The target was ferroxidase from Digenea.

Target sequence: MVSTLSRFFPLCSRLPVISIRLLGAGMRSRSCLETTTMELSNSEYESLSNETLDKLAEVFDSLGEKYNLDKDYDVEHAYGVLKVYFGAGIGTYIINRQAPNKQLWLSSPRSGPKRYDFIRSRDEWVYRHDGTALHELLAHEISDIVKSTIAFPKR

Starting minibinder sequence: QPLKEKIYEYMRMLARDKDAQEVLLIAQQRYMELDENDDDTDESLQKIIEMLAEALEEIKKRKQ

In silico complex, binder last:
Amino acid sequence: MVSTLSRFFPLCSRLPVISIRLLGAGMRSRSCLETTTMELSNSEYESLSNETLDKLAEVFDSLGEKYNLDKDYDVEHAYGVLKVYFGAGIGTYIINRQAPNKQLWLSSPRSGPKRYDFIRSRDEWVYRHDGTALHELLAHEISDIVKSTIAFPKR
Amino acid sequence: QPLKEKIYEYMRMLARDKDAQEVLLIAQQRYMELDENDDDTDESLQKIIEMLAEALEEIKKRKQ
């Protein structure tokens, strides 16, 4: 008689059963609910935050080549800080890592400062006050600046 | 909250100056640390407003 409280030693449980199983590569899927509530490890945060900033920087760099932006348009990315200057009429976006809190912080010249947490179940950096994602906010605001639809891929 | 709105306004004004990015980052960090710790009293917010106002005045002087 096996109960769902029994642990699937193989690895990961993911099932039931005998549960377990094993289920081989899918074994990790059974922990998804628990993972969605778990705090990121330091190494997970470092990987996710750096990958996010690197990909964002790539998008912003490409904008300067593709569109007629302000002559002083500038992208600087170093030491966990991404700064994007859109000219004096618009100002500077700053997105930076905050490792002690495992967050990304945004300063938007349009919508102000926001703190973003990574929510595993959404695979997104989310502003908990209103549930919007960092990438959603950037797509909206930057598309308005550029006057064209700009996508911001998660990775 | 009116003091937070004034902080946002001053941060937006500071953001327009390319040479003020370091000050803008410092202001963001101080404001967000207060907000994260629920230590955003009127007194603490007013100190950030004073710091931002001083930075804006210094930038105005450099441009004259």

All complexes were computer models, so the structures and binding outcomes were predicted rather than measured.

The first mutant carried R16→V in the binder's first helix, and predicted affinity decreased. R16 had lain against target A88 and hydrogen-bonded to the backbone of target A88 and G89, while its own backbone bonded to target Y85. V16 only touched target G91, probably because it was too short to reach along this loop. The starting sequence remained the working design.

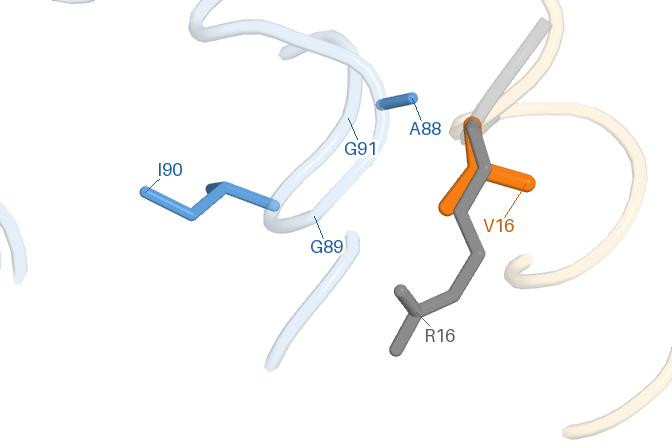
Binder R16→V, with the old side chain in gray, the new one in orange and target A88, G89, I90 and G91 in blue. Dashes in these pictures mark polar contacts in a single prediction; only those that persist from model to model count as bonds in the text.

M32→Q, in the second helix, left predicted affinity about the same. M32 had rested against target W105, P113, K114 and R115. Glutamine occupied the same site and hydrogen-bonded to target R115 and the backbone of K114. These polar gains may only have offset the loss of a hydrophobic side chain. The substitution was not kept.

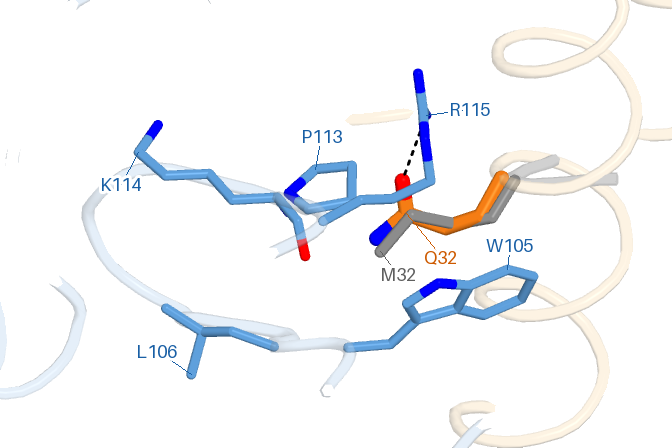
Binder M32→Q beside target W105, P113, K114 and R115.

With M32→L, the modelled interface improved greatly. Leucine met the same target residues as methionine: W105, P113, K114 and R115. Nearby, binder Q28 gained contact with target L106 and binder E33 with target W105, although binder R16 lost its hydrogen bond to target A88. The branched, less flexible leucine plausibly fitted more snugly and let the helix settle onto the target's strands. This mutant became the working design.

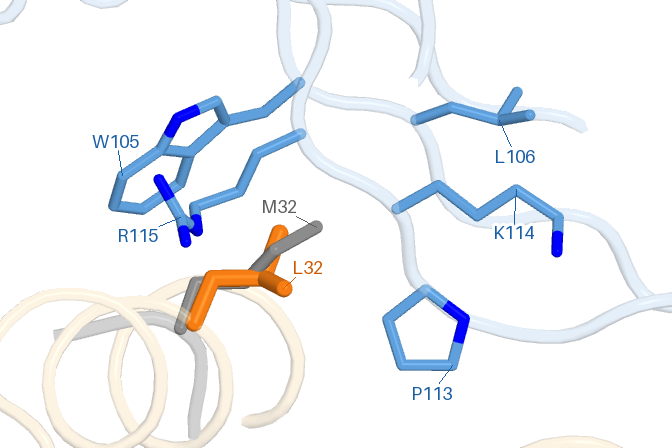
Binder M32→L among target W105, L106, P113, K114 and R115.

Combining M11→R and R12→V in the first helix made the binder far less likely to bind, by the model. Binder M11 had contacted target P113, and binder R12 target P109. The mutant could not be placed reliably on the target, so its contacts were unknown. Putting a charge where methionine had covered a proline ring may have been costly, but the substitutions were not separated. Both were discarded.

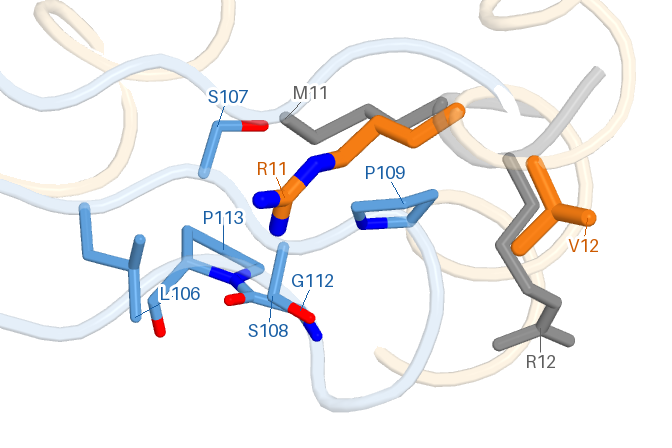
Binder M11→R and R12→V, laid onto the earlier design's pose, near target P109 and P113.

The next mutant paired E22→R with L25→V in the second helix, and predicted affinity fell sharply. E22 had formed a salt bridge with target K83, whereas arginine, sharing the lysine's charge, found no lasting partner. L25 had spanned target V81 and I94, but the shorter valine reached only I94. Either the lost charge pair or the reduced hydrophobic cover could have been responsible. The working design stood.

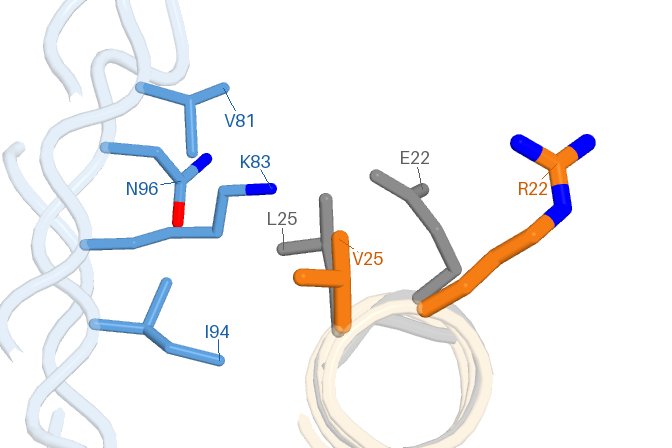
Binder E22→R and L25→V with target V81, K83, I94 and N96.

E22→D and E33→D, both in the second helix, made no appreciable difference to predicted affinity. Each shortened an acidic side chain by one carbon. D22 preserved the salt bridge to target K83, suggesting that charge mattered more than length there. D33 only grazed target W105, on which E33 had rested. Neither substitution was carried forward.

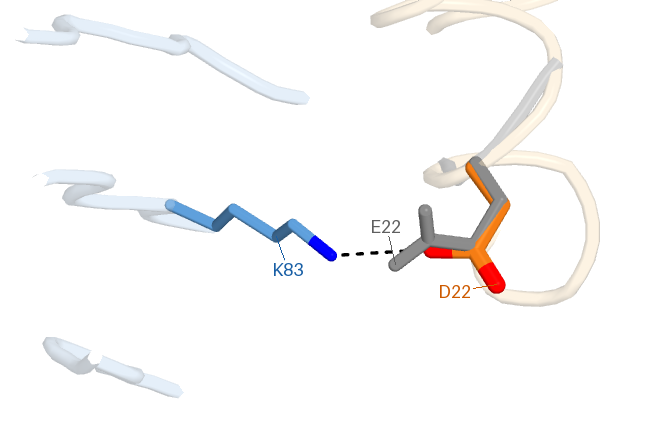
Binder E22→D next to target K83.

When L32→N and E36→Q were introduced in the second helix, the modelled interface deteriorated markedly. N32 still met target W105 and hydrogen-bonded to R115, but no longer reached P113 or K114. Q36 kept the glutamate's hydrogen bond to target N101 and added others to target Q103 and R115. Meanwhile, binder Q28 lost its hold on target N96 and L106. The added polar contacts apparently could not replace the lost packing, and the pair was dropped.

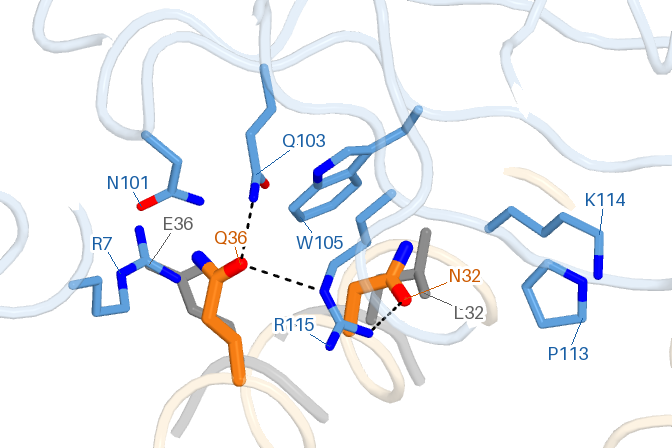
Binder L32→N and E36→Q with target N101, Q103, W105, P113, K114 and R115.

K18→W, in the loop after the first helix, came with L25→W in the second, and the model rated this mutant much less likely to bind. K18 had lain against target D74 and Y85, and L25 against target V81 and I94. No dependable arrangement of the complex emerged. One or both bulky indole rings may have prevented close approach to the target's strands. Neither was retained.

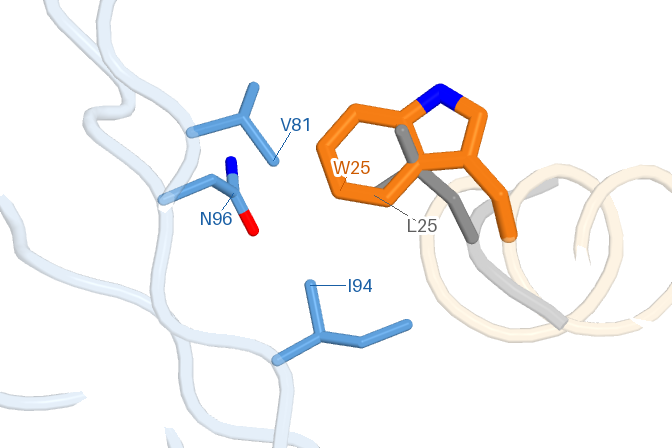
Binder L25→W near target V81, I94 and N96.

A15→S in the first helix, together with E36→Q in the second, increased predicted affinity. Serine kept the hydrogen bonds that the alanine backbone had made to target T92, and its packing moved from target P109 to G91 and T92. Q36 stayed against target R115 but gave up the glutamate's contacts with N101. Elsewhere, binder K18 gained a salt bridge to target D74, and binder Q21 lost a hydrogen bond to target T92. Neither substitution could be credited alone, and both entered the working design.

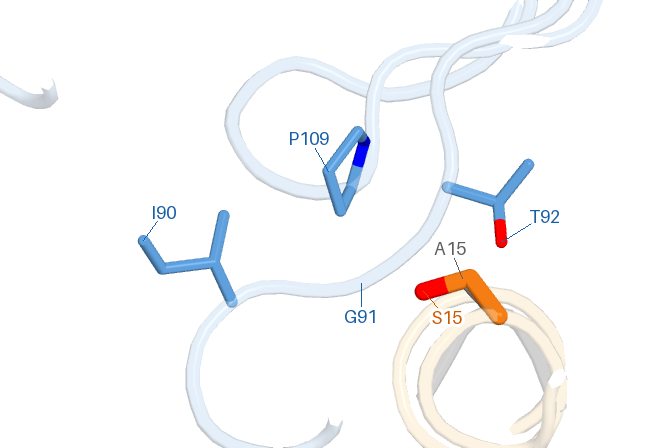
Binder A15→S beside target I90, G91, T92 and P109.

The adjacent second-helix substitutions Y31→I and L32→V caused a large drop in predicted affinity. Both original residues had touched target P113, and neither replacement did. The binder shifted, leaving I31 on target W105 and V32 on target Q98 and W105, while binder L25 lost target I94. Valine's shorter reach and the lower helix propensity of β-branched residues were possible causes. The working design was unchanged.

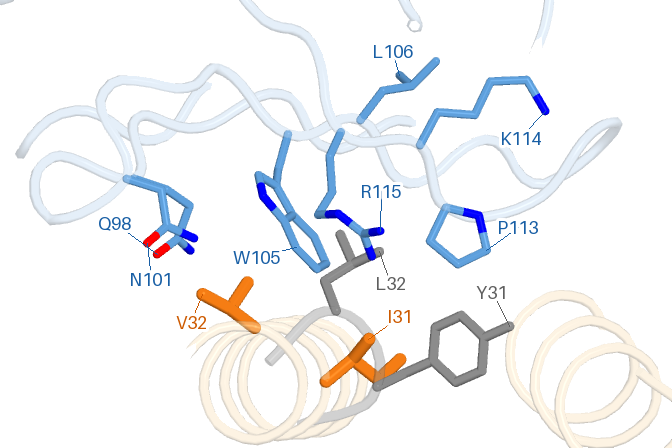
Binder Y31→I and L32→V with target Q98, W105, P113 and R115.

L32→M restored the starting residue at that position, and the modelled interface deteriorated severely. Methionine still met target W105, P113, K114 and R115, but binder Q28 lost contact with target L106, and binder L24 with target T92. This mirrored the earlier change to leucine and suggested that the shape of the side chain set how its neighbours sat. L32 stayed.

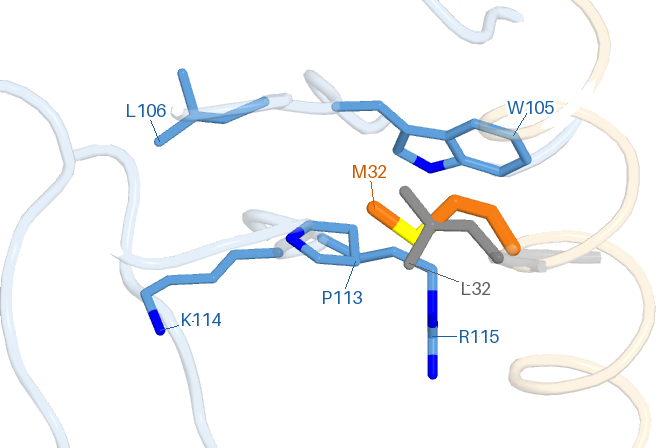
Binder L32→M among target W105, L106, P113, K114 and R115.

A mutant with E22→I and E33→F in the second helix was about as likely to bind as the working design, by the model. I22 gave up the salt bridge to target K83, and F33 merely brushed target W105, where the glutamate had packed. Binder Q28 picked up contact with that tryptophan, and binder Q29 hydrogen-bonded to target Q98. The salt bridge thus appeared dispensable in this setting. The pair was not adopted.

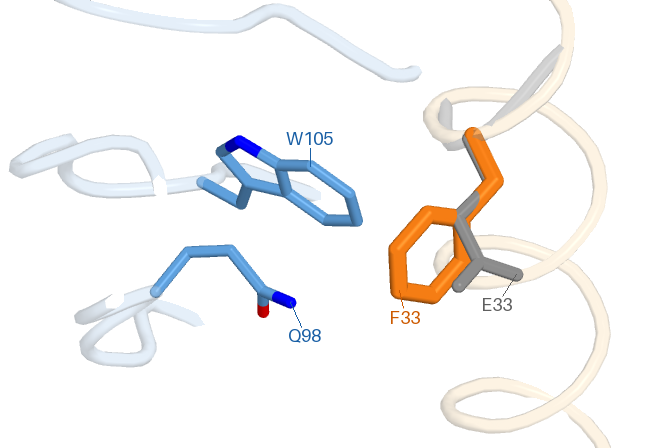
Binder E33→F near target Q98 and W105.

In the third helix, E54→A and K63→N left the modelled interface essentially unchanged. Neither position held a persistent contact with the target before or after, which probably explained why removing their charges mattered little. Both were set aside.

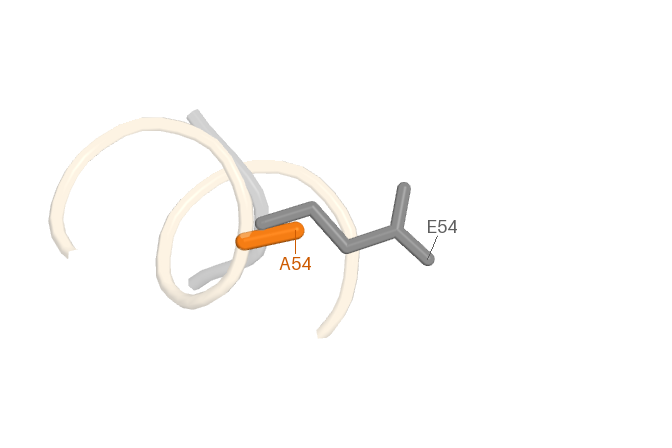
Binder E54→A, with no target residue close enough to be drawn.

After Q28→N in the second helix, predicted affinity held steady. Q28 had hydrogen-bonded to target N96 and lain against L106 and S107. The shorter asparagine stayed on target S107 and bonded instead to the backbone of L106, apparently an even exchange. The working design kept Q28.

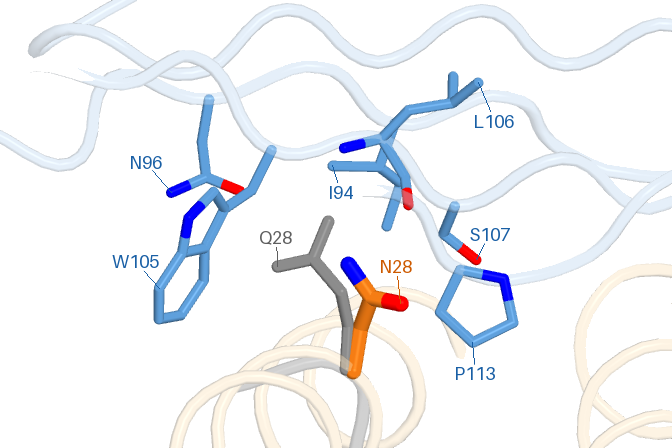
Binder Q28→N with target N96, L106 and S107.

L32→F lowered predicted affinity substantially. The aromatic ring met target W105, P113, K114 and R115, as leucine had, but binder Q28 no longer packed against target L106 or S107, and binder L24 left target T92. The larger side chain may have propped the helix away from the strands, so hydrophobicity alone did not seem sufficient here. Leucine was retained.

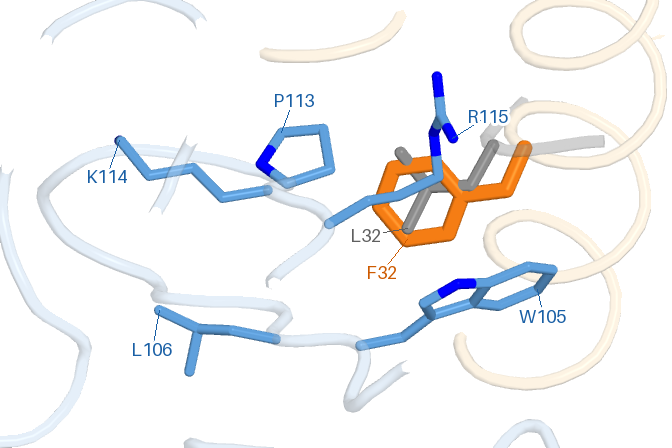
Binder L32→F among target W105, L106, P113, K114 and R115.

Late in the second helix, D35→E had little effect on the modelled interface. Both acids formed a salt bridge with target R115. The longer glutamate also lay against that arginine, and binder Q36 gained a hydrogen bond to target Q103. With the charge pair already made, the extra reach seemed to add little, and D35 stayed.

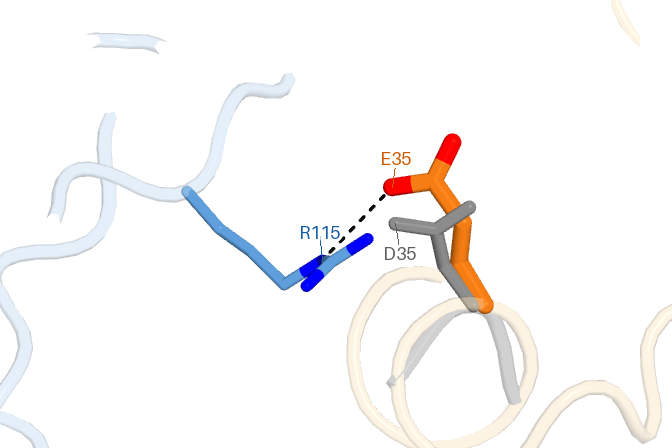
Binder D35→E next to target R115.

With S15→H in the first helix, the binder became far less likely to bind, by the model. Histidine kept the backbone hydrogen bonds to target T92, added bonds to T92 and S107, and packed against target S107, S108 and P109 in place of G91 and T92. However, binder L24 lost target T92 and binder Q28 lost target L106. Making room for the ring may have disturbed the second helix, despite the local gains. Serine was kept.

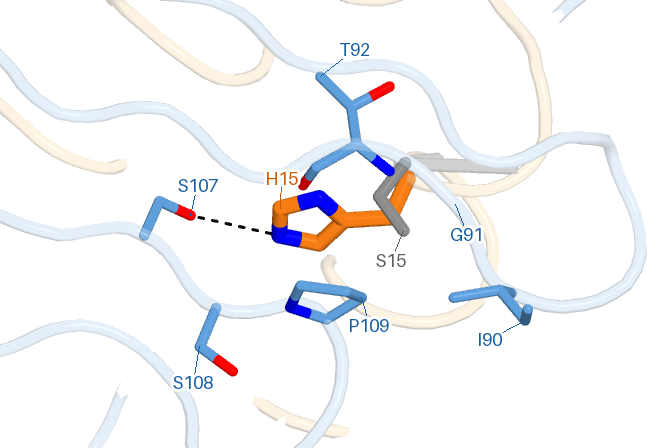
Binder S15→H with target G91, T92, S107, S108 and P109.

R16→F in the first helix and Q36→E in the second produced no clear change in predicted affinity. F16 kept the backbone hydrogen bond to target Y85 and spread from target A88 across G89, I90 and G91, so a large side chain seemed able to serve where valine had not. E36 remained on target R115 and also touched N101. The result hinted that Q36 was not essential, although the substitutions could have offset each other. Neither was taken forward.

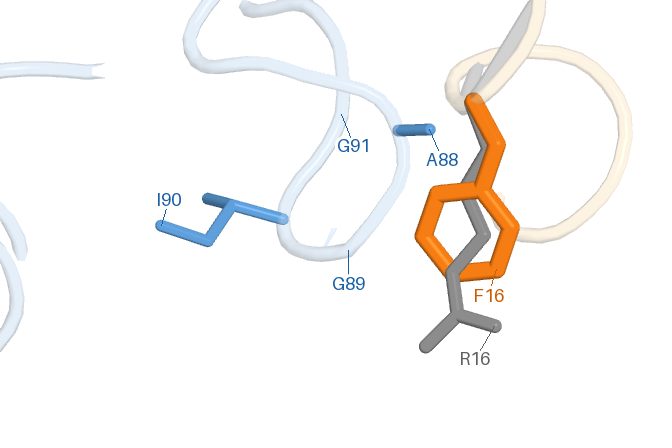
Binder R16→F along target A88, G89, I90 and G91.

Pairing R12→V in the first helix with Y31→I in the second left predicted affinity roughly level. V12 still contacted target P109, without the arginine's hydrogen bond to its backbone, and I31 took the tyrosine's place on target P113. This tolerance pointed to M11→R and L32→V as the likelier causes of the earlier paired losses, though neither had been tested alone. The working design was not altered.

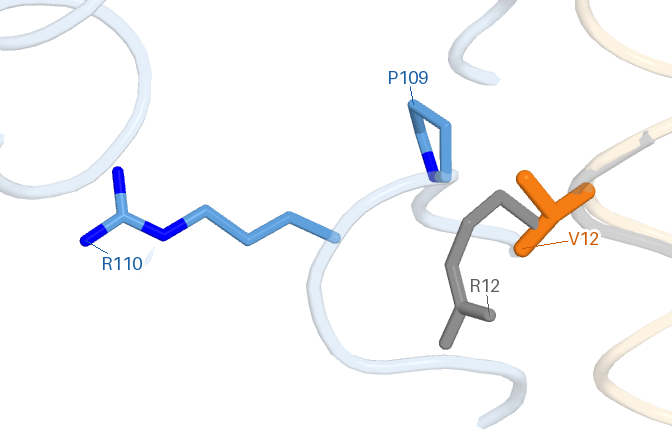
Binder R12→V near target P109 and R110.

The best design overall carried A15→S, M32→L and E36→Q. Its interface was modelled with confidence, and its predicted affinity was far higher than that of the starting design.

Final minibinder sequence: QPLKEKIYEYMRMLSRDKDAQEVLLIAQQRYLELDQNDDDTDESLQKIIEMLAEALEEIKKRKQ

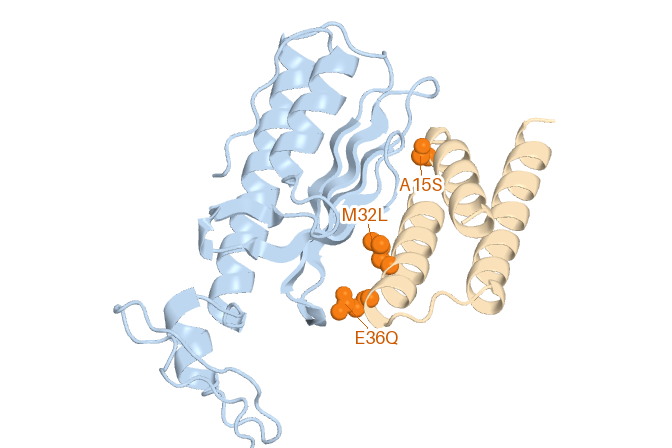
The final complex, with the target in pale blue, the binder in pale orange and the changed binder side chains S15, L32 and Q36 as orange spheres.

The predictions favored, above all, leucine at binder position 32, set against target W105, P113, K114 and R115. Methionine and phenylalanine fared much worse, glutamine only matched methionine, and mutants containing asparagine or valine were also much poorer. An amide at binder position 28, either glutamine or asparagine, suited the neighbouring strands. Its contact with target L106 disappeared in every large decline that could be modelled reliably, making it a plausible sign of a well-seated helix.

On the first helix, the models favored a small residue at position 15, with its backbone bonded to target T92, and a large one at position 16 along target A88 to G91. Paired substitutions suggested, less firmly, keeping binder M11 on target P113 and binder L25 across target V81 and I94. Either acid at binder position 35 paired with target R115, and binder positions 12, 22, 31, 33, 36, 54 and 63 tolerated at least some change. The predictions argued against histidine at binder position 15, valine at 16, and the combinations that put arginine at 11 or 22, tryptophan at 18, or valine or tryptophan at 25. Overall, they favored side chains that fitted the target's surface over those that simply added hydrogen bonds or bulk.